Mutations in a minibinder against a YtfJ family protein

The target was a YtfJ family protein: MRRRLLLLMFTLFFSFGLQAHNLRIGAPLPRVGVADKGELLYQNNEFSYKSWNSAQLKGKIHLVQHMAARTSASEMNAAMVEAIKKASLPGKYYQTTTIVNGDDALFGSLAYSRNWLENNKKMSPAAQFILDVHGDVRQAWGLRAKSSAIVVLDAGGRVRYIKEGALTLPDVQQVIELLHRLLPRGAM

The starting minibinder was: SEELKQALLKMLRAKYKAKLDELFSEYGKMIKGLDKELEENKGNKKKSKKLKSFKKIFTKGFKKDVKQALKEFEENEQIILEDFS

This is the structural model for those sequences.
Amino acid sequence: MRRRLLLLMFTLFFSFGLQAHNLRIGAPLPRVGVADKGELLYQNNEFSYKSWNSAQLKGKIHLVQHMAARTSASEMNAAMVEAIKKASLPGKYYQTTTIVNGDDALFGSLAYSRNWLENNKKMSPAAQFILDVHGDVRQAWGLRAKSSAIVVLDAGGRVRYIKEGALTLPDVQQVIELLHRLLPRGAM
Amino acid sequence: SEELKQALLKMLRAKYKAKLDELFSEYGKMIKGLDKELEENKGNKKKSKKLKSFKKIFTKGFKKDVKQALKEFEENEQIILEDFS
């Protein structure tokens, strides 16, 4: 009983978010793979999944959205997603990647998350979608649970922007401007 | 001490109130979104049936999670009350 009280007191008094992400401006991403599900493919009117790893986030400029499989997380950065669609960045040099953390799904809703991903892949075939059933990416990158994060990578795979939580409109403008600066001259 | 007991109870109540508020808020948003999709797909029986199935899954999961949160609160409350008795 006293030991259980001490453990409870520890959780109550030290429940501040001291968690900082592992991403550093100018550095590569921490390496991580997703084998249980992974990248969603849509070919010949059929969906399939292929193992994925973060080394694939090289060769192009990337905007990466990592989000919990929750409505609140998907809404958190909807403005960033809309701004990217309007920017119409050239696919030769740019890739959008969305990573959905299935481990954070509410109410046992992984099937709903898969359906959401499938619908979005149909609507945006050029975009990459990753279903991370076990939350391996969130853990490797040290990202907040139950939230959304925006990451920008240059073509060498180095982090140029990271923000957890909802981006403000000035933040969205900053990211769009950064993406334009990272493009090769004349690519637009 | 009685002061420590009451402080722990207050923190426990705040923690679980925040947890329940999150569950109700997330459930409300998910159901609102599904109801909107159901209205938009009113003439599509196959898609409507699928959306109704998700709605049942979410509701069942929500009720389970609320019950679990209340159970955890009661267990932790009892730990505090027993240790200061």

All structures and outcomes here were predicted by computation rather than measured.

Round 1 made G33N+F58V in the binder. Gly33, in helix 1, had no stable partner, while Phe58, in helix 2, lay against target Ser109 and Tyr112. The pair seemed to enhance predicted affinity greatly and became the reference, the best design so far and the base for further mutations. Both new side chains only grazed the target, but binder Leu23 gained contact with target Leu106, and binder Glu26 with target Arg70. Removing the ring may have let the helices settle, though neither mutation was tested alone.

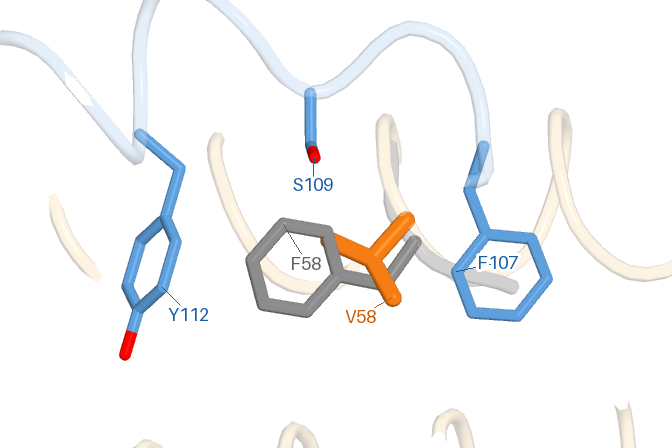
F58V, with the old side chain gray, the new one orange, and target Phe107, Ser109 and Tyr112 blue. Dashes in these pictures mark polar contacts in a single prediction; the text counts only contacts that most of the models share.

Round 2 tried L23I+E82D. Leu23, in helix 1, touched target Leu106 and Phe107, and Glu82, late in helix 2, touched target Met1. Predicted recognition of the target was better, and this variant became the reference. Ile23 only brushed Leu106, and Asp82 stayed on Met1. Helix 1 gave up contacts with Phe107, while binder Glu26 gained a hydrogen bond to the backbone of target Thr71, suggesting a better seating of that helix.

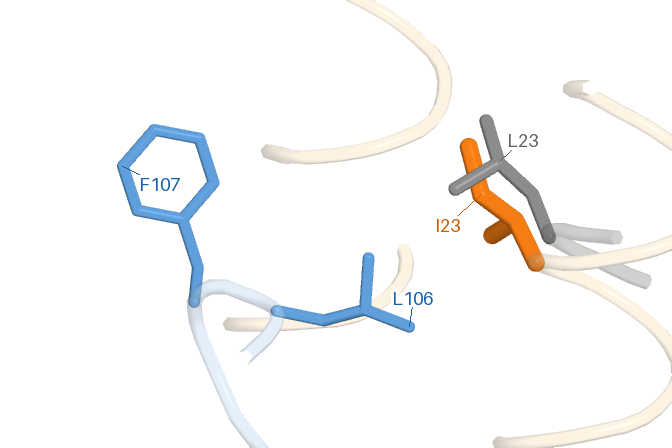
L23I beside target Leu106 and Phe107.

Round 3 tested F54V+D82E. Phe54, in helix 2, rested on target Ala111, Tyr112 and Asn115, and Asp82 on target Met1. Computed binding was essentially unaltered, so the reference stayed. Glu82 kept Met1 and Val54 lost only Asn115, while binder Glu37 gained hydrogen bonds to target Asn115 and Asn119. These may have offset contacts lost here and elsewhere.

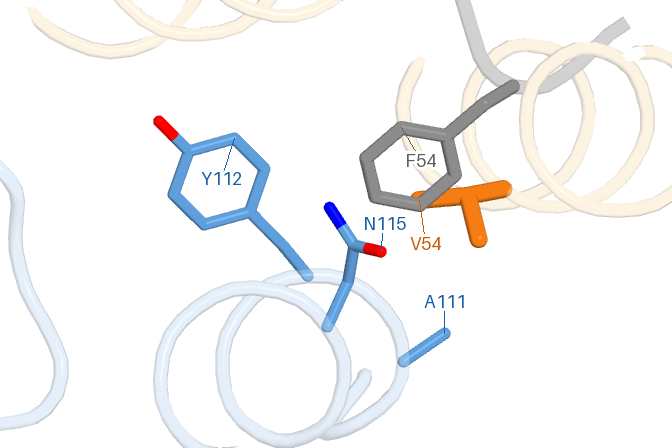
F54V beside target Ala111, Tyr112 and Asn115.

Round 4 introduced Q68K+D82E in helix 2, where Gln68 touched target Phe107 and Asp82 touched target Met1. Modelled binding probably persisted unchanged, and neither mutation was kept. Glu82 had no lasting contact, but Lys68 still met Phe107, plausibly because lysine, like glutamine, can lay its methylene groups against a ring.

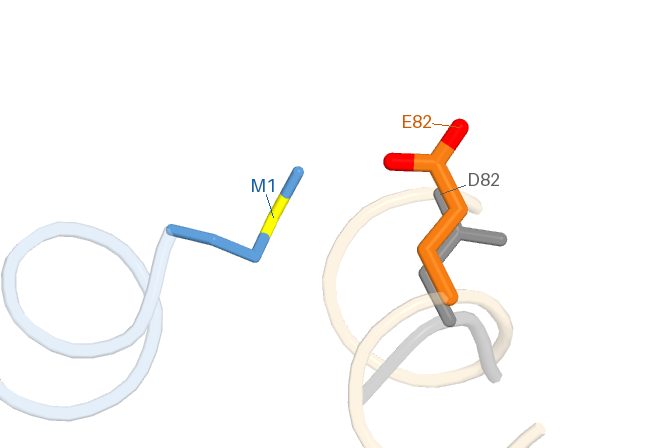
D82E beside target Met1.

Round 5 made K29L+F54I. Lys29, in helix 1, touched target Thr71 and Ser72 and formed a salt bridge with Glu75, while binder Phe54 covered target Ala111, Tyr112 and Asn115. The variant was predicted to be far less able to bind. The binder adopted another pose, with Leu29 off the target and Ile54 against target Thr71, Leu106 and Tyr112. Since position 54 had tolerated valine, the lost salt bridge was the likelier cause.

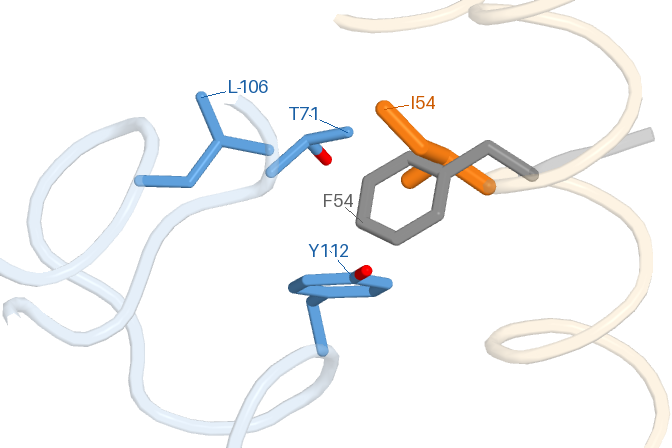
F54I beside target Thr71, Leu106 and Tyr112, with the reference binder overlaid on the variant's pose.

Round 6 tried K64M+Q68F, at two helix 2 residues that leaned on target Phe107. Predicted binding was worse than that of the reference. Both replacements still touched Phe107, so added hydrophobicity apparently bought nothing. A hydrogen bond from binder Lys15 to target Thr11 disappeared, but it had also done so in neutral rounds, leaving the decline unexplained.

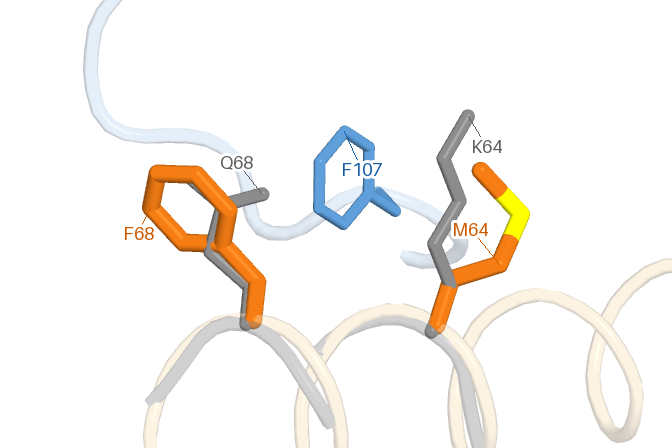
K64M+Q68F beside target Phe107.

Round 7 tested M30W+Q68W. Met30, in helix 1, lay against target Ser109 and Tyr112, and Gln68 against target Phe107. The mutations seemed to diminish predicted affinity sharply. The binder could not be placed reliably, so no new contacts could be read. Tryptophan's rigid double ring may have been too bulky at either site.

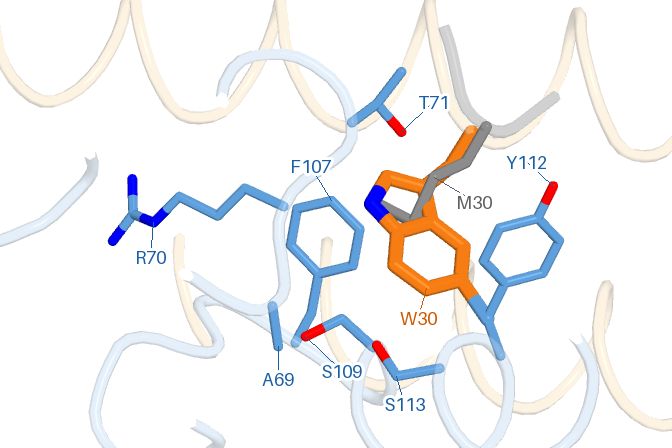
M30W among target residues including Thr71, Phe107, Ser109 and Tyr112.

Round 8 introduced E22R+N76S. Glu22, in helix 1, formed salt bridges with target Arg70 and Lys146, and Asn76, in helix 2, touched target Leu8. Modelled recognition was far poorer. Ser76 kept its partner, but Arg22 had none. Putting a positive charge where an acid had joined two basic residues was the probable cause.

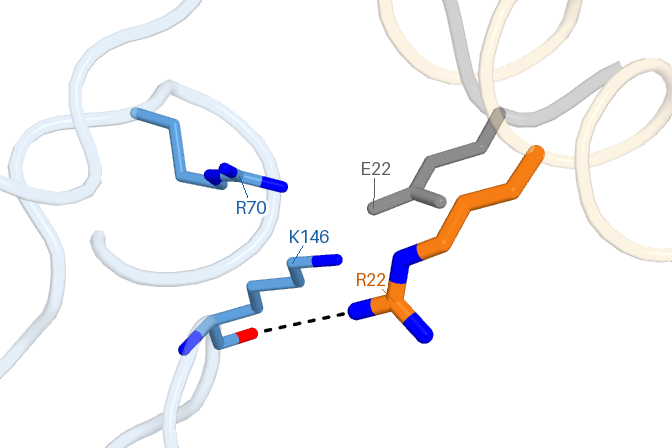
E22R beside target Arg70 and Lys146.

Round 9 made Y27V+N33Y in helix 1. Tyr27 touched target Leu106 and hydrogen-bonded to the backbone of target Gly108, while Asn33 hydrogen-bonded to target Tyr112. Computed binding was much weaker. Tyr33 lay against Tyr112 and bonded to target Asn119, but Val27 lost hold of the target. Valine, short and without a hydroxyl, presumably could not replace tyrosine's grip on the loop.

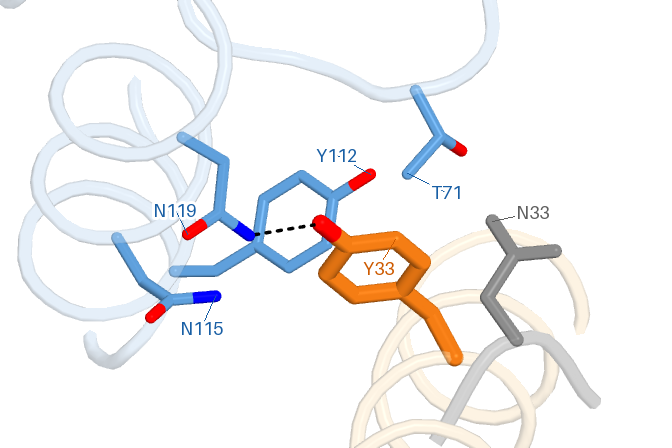
N33Y beside target Thr71, Tyr112, Asn115 and Asn119.

Round 10 tried K64N+I79V in helix 2. Lys64 touched target Phe107, and Ile79 met target Arg4, Leu5 and Leu8. Predicted binding probably remained the same, and the reference stood. Asn64 kept Phe107 and Val79 lost only Leu8, suggesting that both sites could accept somewhat smaller side chains.

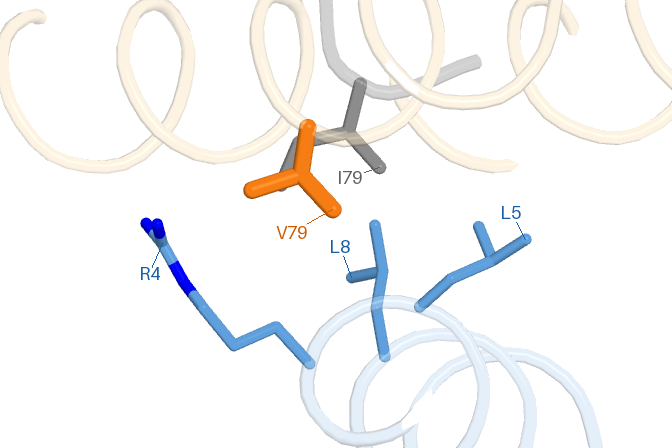
I79V beside target Arg4, Leu5 and Leu8.

Round 11 tested L34F+D82L. Leu34, in helix 1, rested on target Tyr112, and Asp82 on target Met1. The binder was expected to be far less able to bind. Phe34 reached Tyr112 and target Asn115, and Leu82 kept Met1. However, helix 1 regained contacts with target Phe107, and binder Tyr27 lost its bond to target Gly108. The larger ring may have displaced the helix.

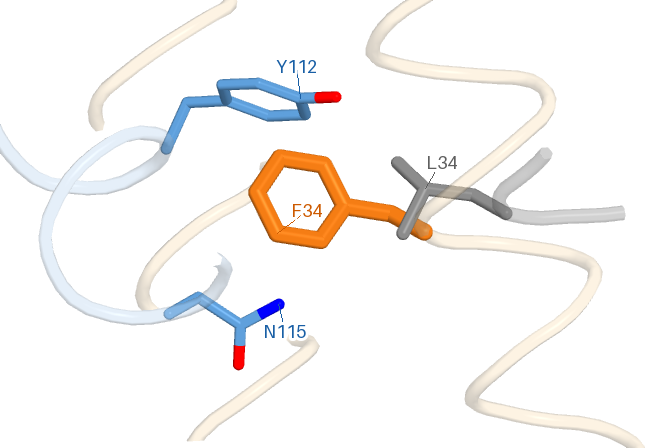
L34F beside target Tyr112 and Asn115.

Round 12 introduced K64R+D65Y in helix 2. Both original residues touched target Phe107, and Asp65 also bonded to its backbone and met target Leu106. Modelled binding was worse than that of the reference. Arg64 only skimmed Phe107, while Tyr65 kept both neighbours but not the hydrogen bond. Binder Tyr27 also lost its backbone bond, so poorer anchoring of the loop was a likely reason.

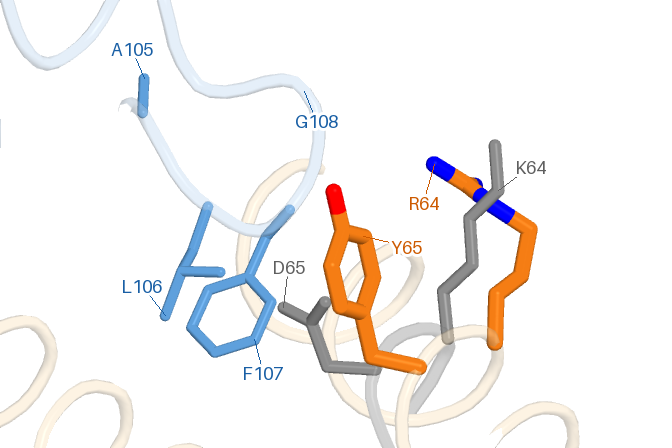
K64R+D65Y beside target Ala105, Leu106, Phe107 and Gly108.

Round 13 combined F54V+Q68K. Phe54 lay on target Ala111, Tyr112 and Asn115, and Gln68 on target Phe107. The pair seemed to enhance predicted affinity and became the reference. Lys68 kept Phe107 and Val54 made only glancing contacts, while binder Glu37 again bonded to target Asn115 and Asn119, perhaps given room by the ring's removal. Each mutation had been neutral alongside D82E, so either small gains added up or D82E had masked them.

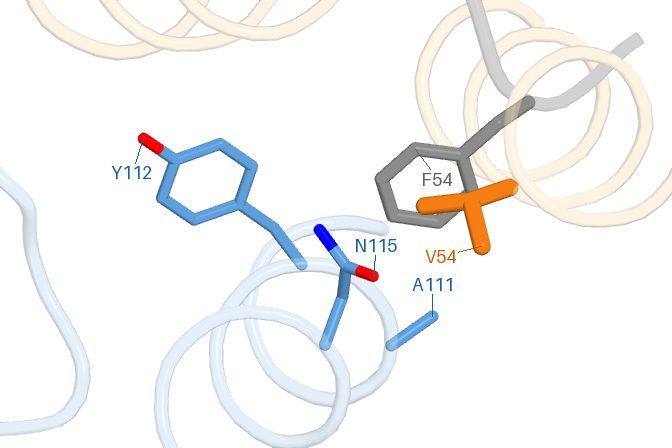
F54V with target Ala111, Tyr112 and Asn115.

Round 14 made E26Y+Y27I in helix 1. Glu26 touched target Arg70 and Leu106 and hydrogen-bonded to the side chains and backbone of target Thr71 and Ser72. Binder Tyr27 held target Leu106 and Gly108. Predicted recognition was far poorer. Tyr26 found several neighbours and bonded to the backbone of target Ala69, but Ile27 made no lasting contact. That new bond apparently could not replace the polar network lost at both positions.

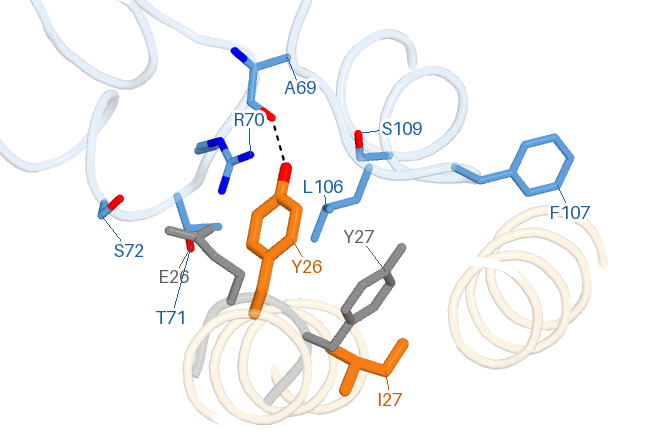
E26Y+Y27I among target residues including Ala69, Arg70, Thr71, Ser72 and Leu106.

Round 15 tried E26M+E37I in helix 1. Glu26 bonded to target Thr71 and Ser72, and Glu37 to target Asn115 and Asn119. Computed binding was much weaker, and no trustworthy arrangement of the complex emerged. Nonpolar side chains cannot accept hydrogen bonds as carboxylates do, so two anchors were probably removed at once.

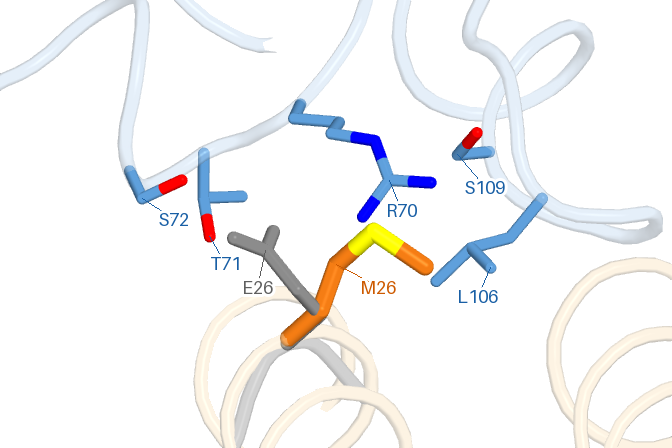
E26M overlaid on the reference pose, near target Arg70, Thr71, Ser72, Leu106 and Ser109.

Round 16 tested V58E+D83I in helix 2. Val58 grazed target Gly108 and Tyr112, while Asp83 touched target Leu5 and formed a salt bridge with target Arg2. Modelled binding probably persisted unchanged, and the reference was retained. Glu58 bonded to target Ser109 and the backbone of target Ala111 and Tyr112, whereas Ile83 met target Met1 and Leu5 without the salt bridge. Gain and loss may have cancelled.

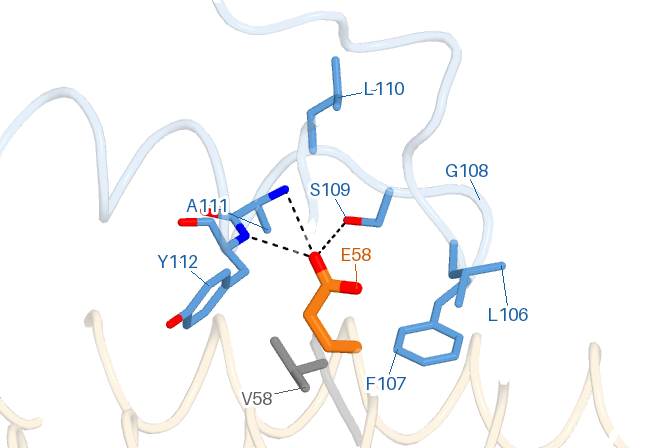
V58E among target residues including Gly108, Ser109, Ala111 and Tyr112.

Round 17 introduced E22L+I79W. Glu22 paired with target Arg70 and Lys146, and Ile79 touched target Arg4, Leu5 and Leu8. The variant was predicted to be less able to bind. Leu22 merely brushed Arg70, and Trp79 kept only Arg4. The lost salt bridges probably mattered, as in round 8, although a poor tryptophan fit could have contributed.

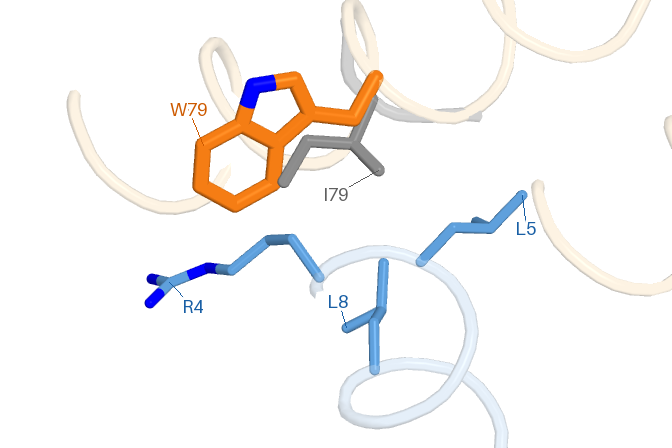
I79W beside target Arg4, Leu5 and Leu8.

Round 18 made M30F+D65F. Met30 lay against target Ser109 and Tyr112, and Asp65 touched target Leu106 and Phe107, bonding to the latter's backbone. Predicted binding was far worse than that of the reference. Both rings kept those neighbours and Phe30 added Phe107, but the backbone bonds from binder positions 27 and 65 vanished. Extra nonpolar contact again seemed a poor substitute.

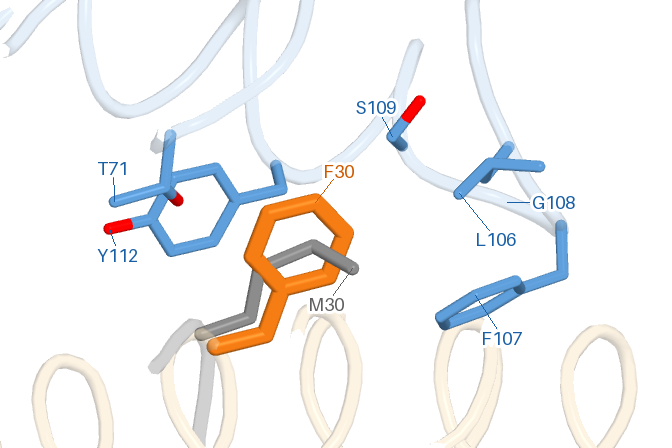
M30F among target residues including Phe107, Gly108, Ser109 and Tyr112.

The best design overall came from round 13. It carried L23I+G33N+F54V+F58V+Q68K+E82D and was predicted to bind far better than the start.

Its sequence was: SEELKQALLKMLRAKYKAKLDEIFSEYGKMIKNLDKELEENKGNKKKSKKLKSVKKIVTKGFKKDVKKALKEFEENEQIILDDFS

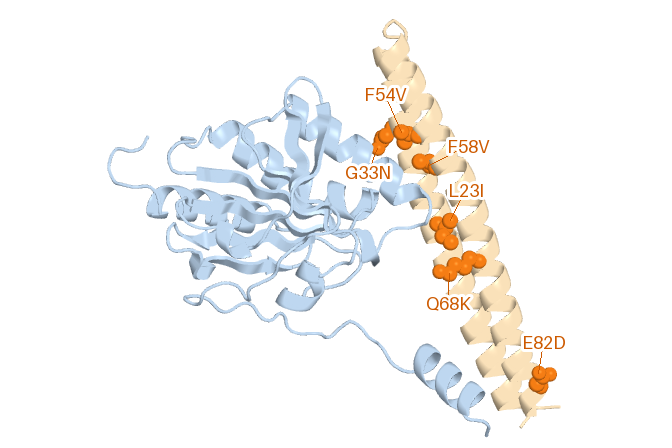
The whole final complex, with the target pale blue, the binder pale orange and side chains that differ from the start as orange spheres.

The predictions favored a binder with well-placed polar anchors, although paired mutations left each position's share an inference. On helix 1, that meant an acid at 22 for target Arg70 and Lys146, glutamate at 26 for target Thr71 and Ser72, lysine at 29 for target Glu75, and glutamate at 37 for target Asn115 and Asn119. Binder Tyr27 and Asp65 held the backbone of the target loop at Gly108 and Phe107, and variants that lost either bond fared worse.

Around these anchors, the predictions favored moderate nonpolar side chains: binder Met30 and Leu34 against target Tyr112, valines at 54 and 58, and isoleucine or valine at 79 against the target's N-terminal helix. Glutamate at 58 was also tolerated, and polar residues at 64 and 68 sufficed beside target Phe107. They disfavored removing or reversing the anchoring charges, and every variant that put a new aromatic ring at binder position 26, 30, 33, 34, 65, 68 or 79 was predicted to bind more weakly.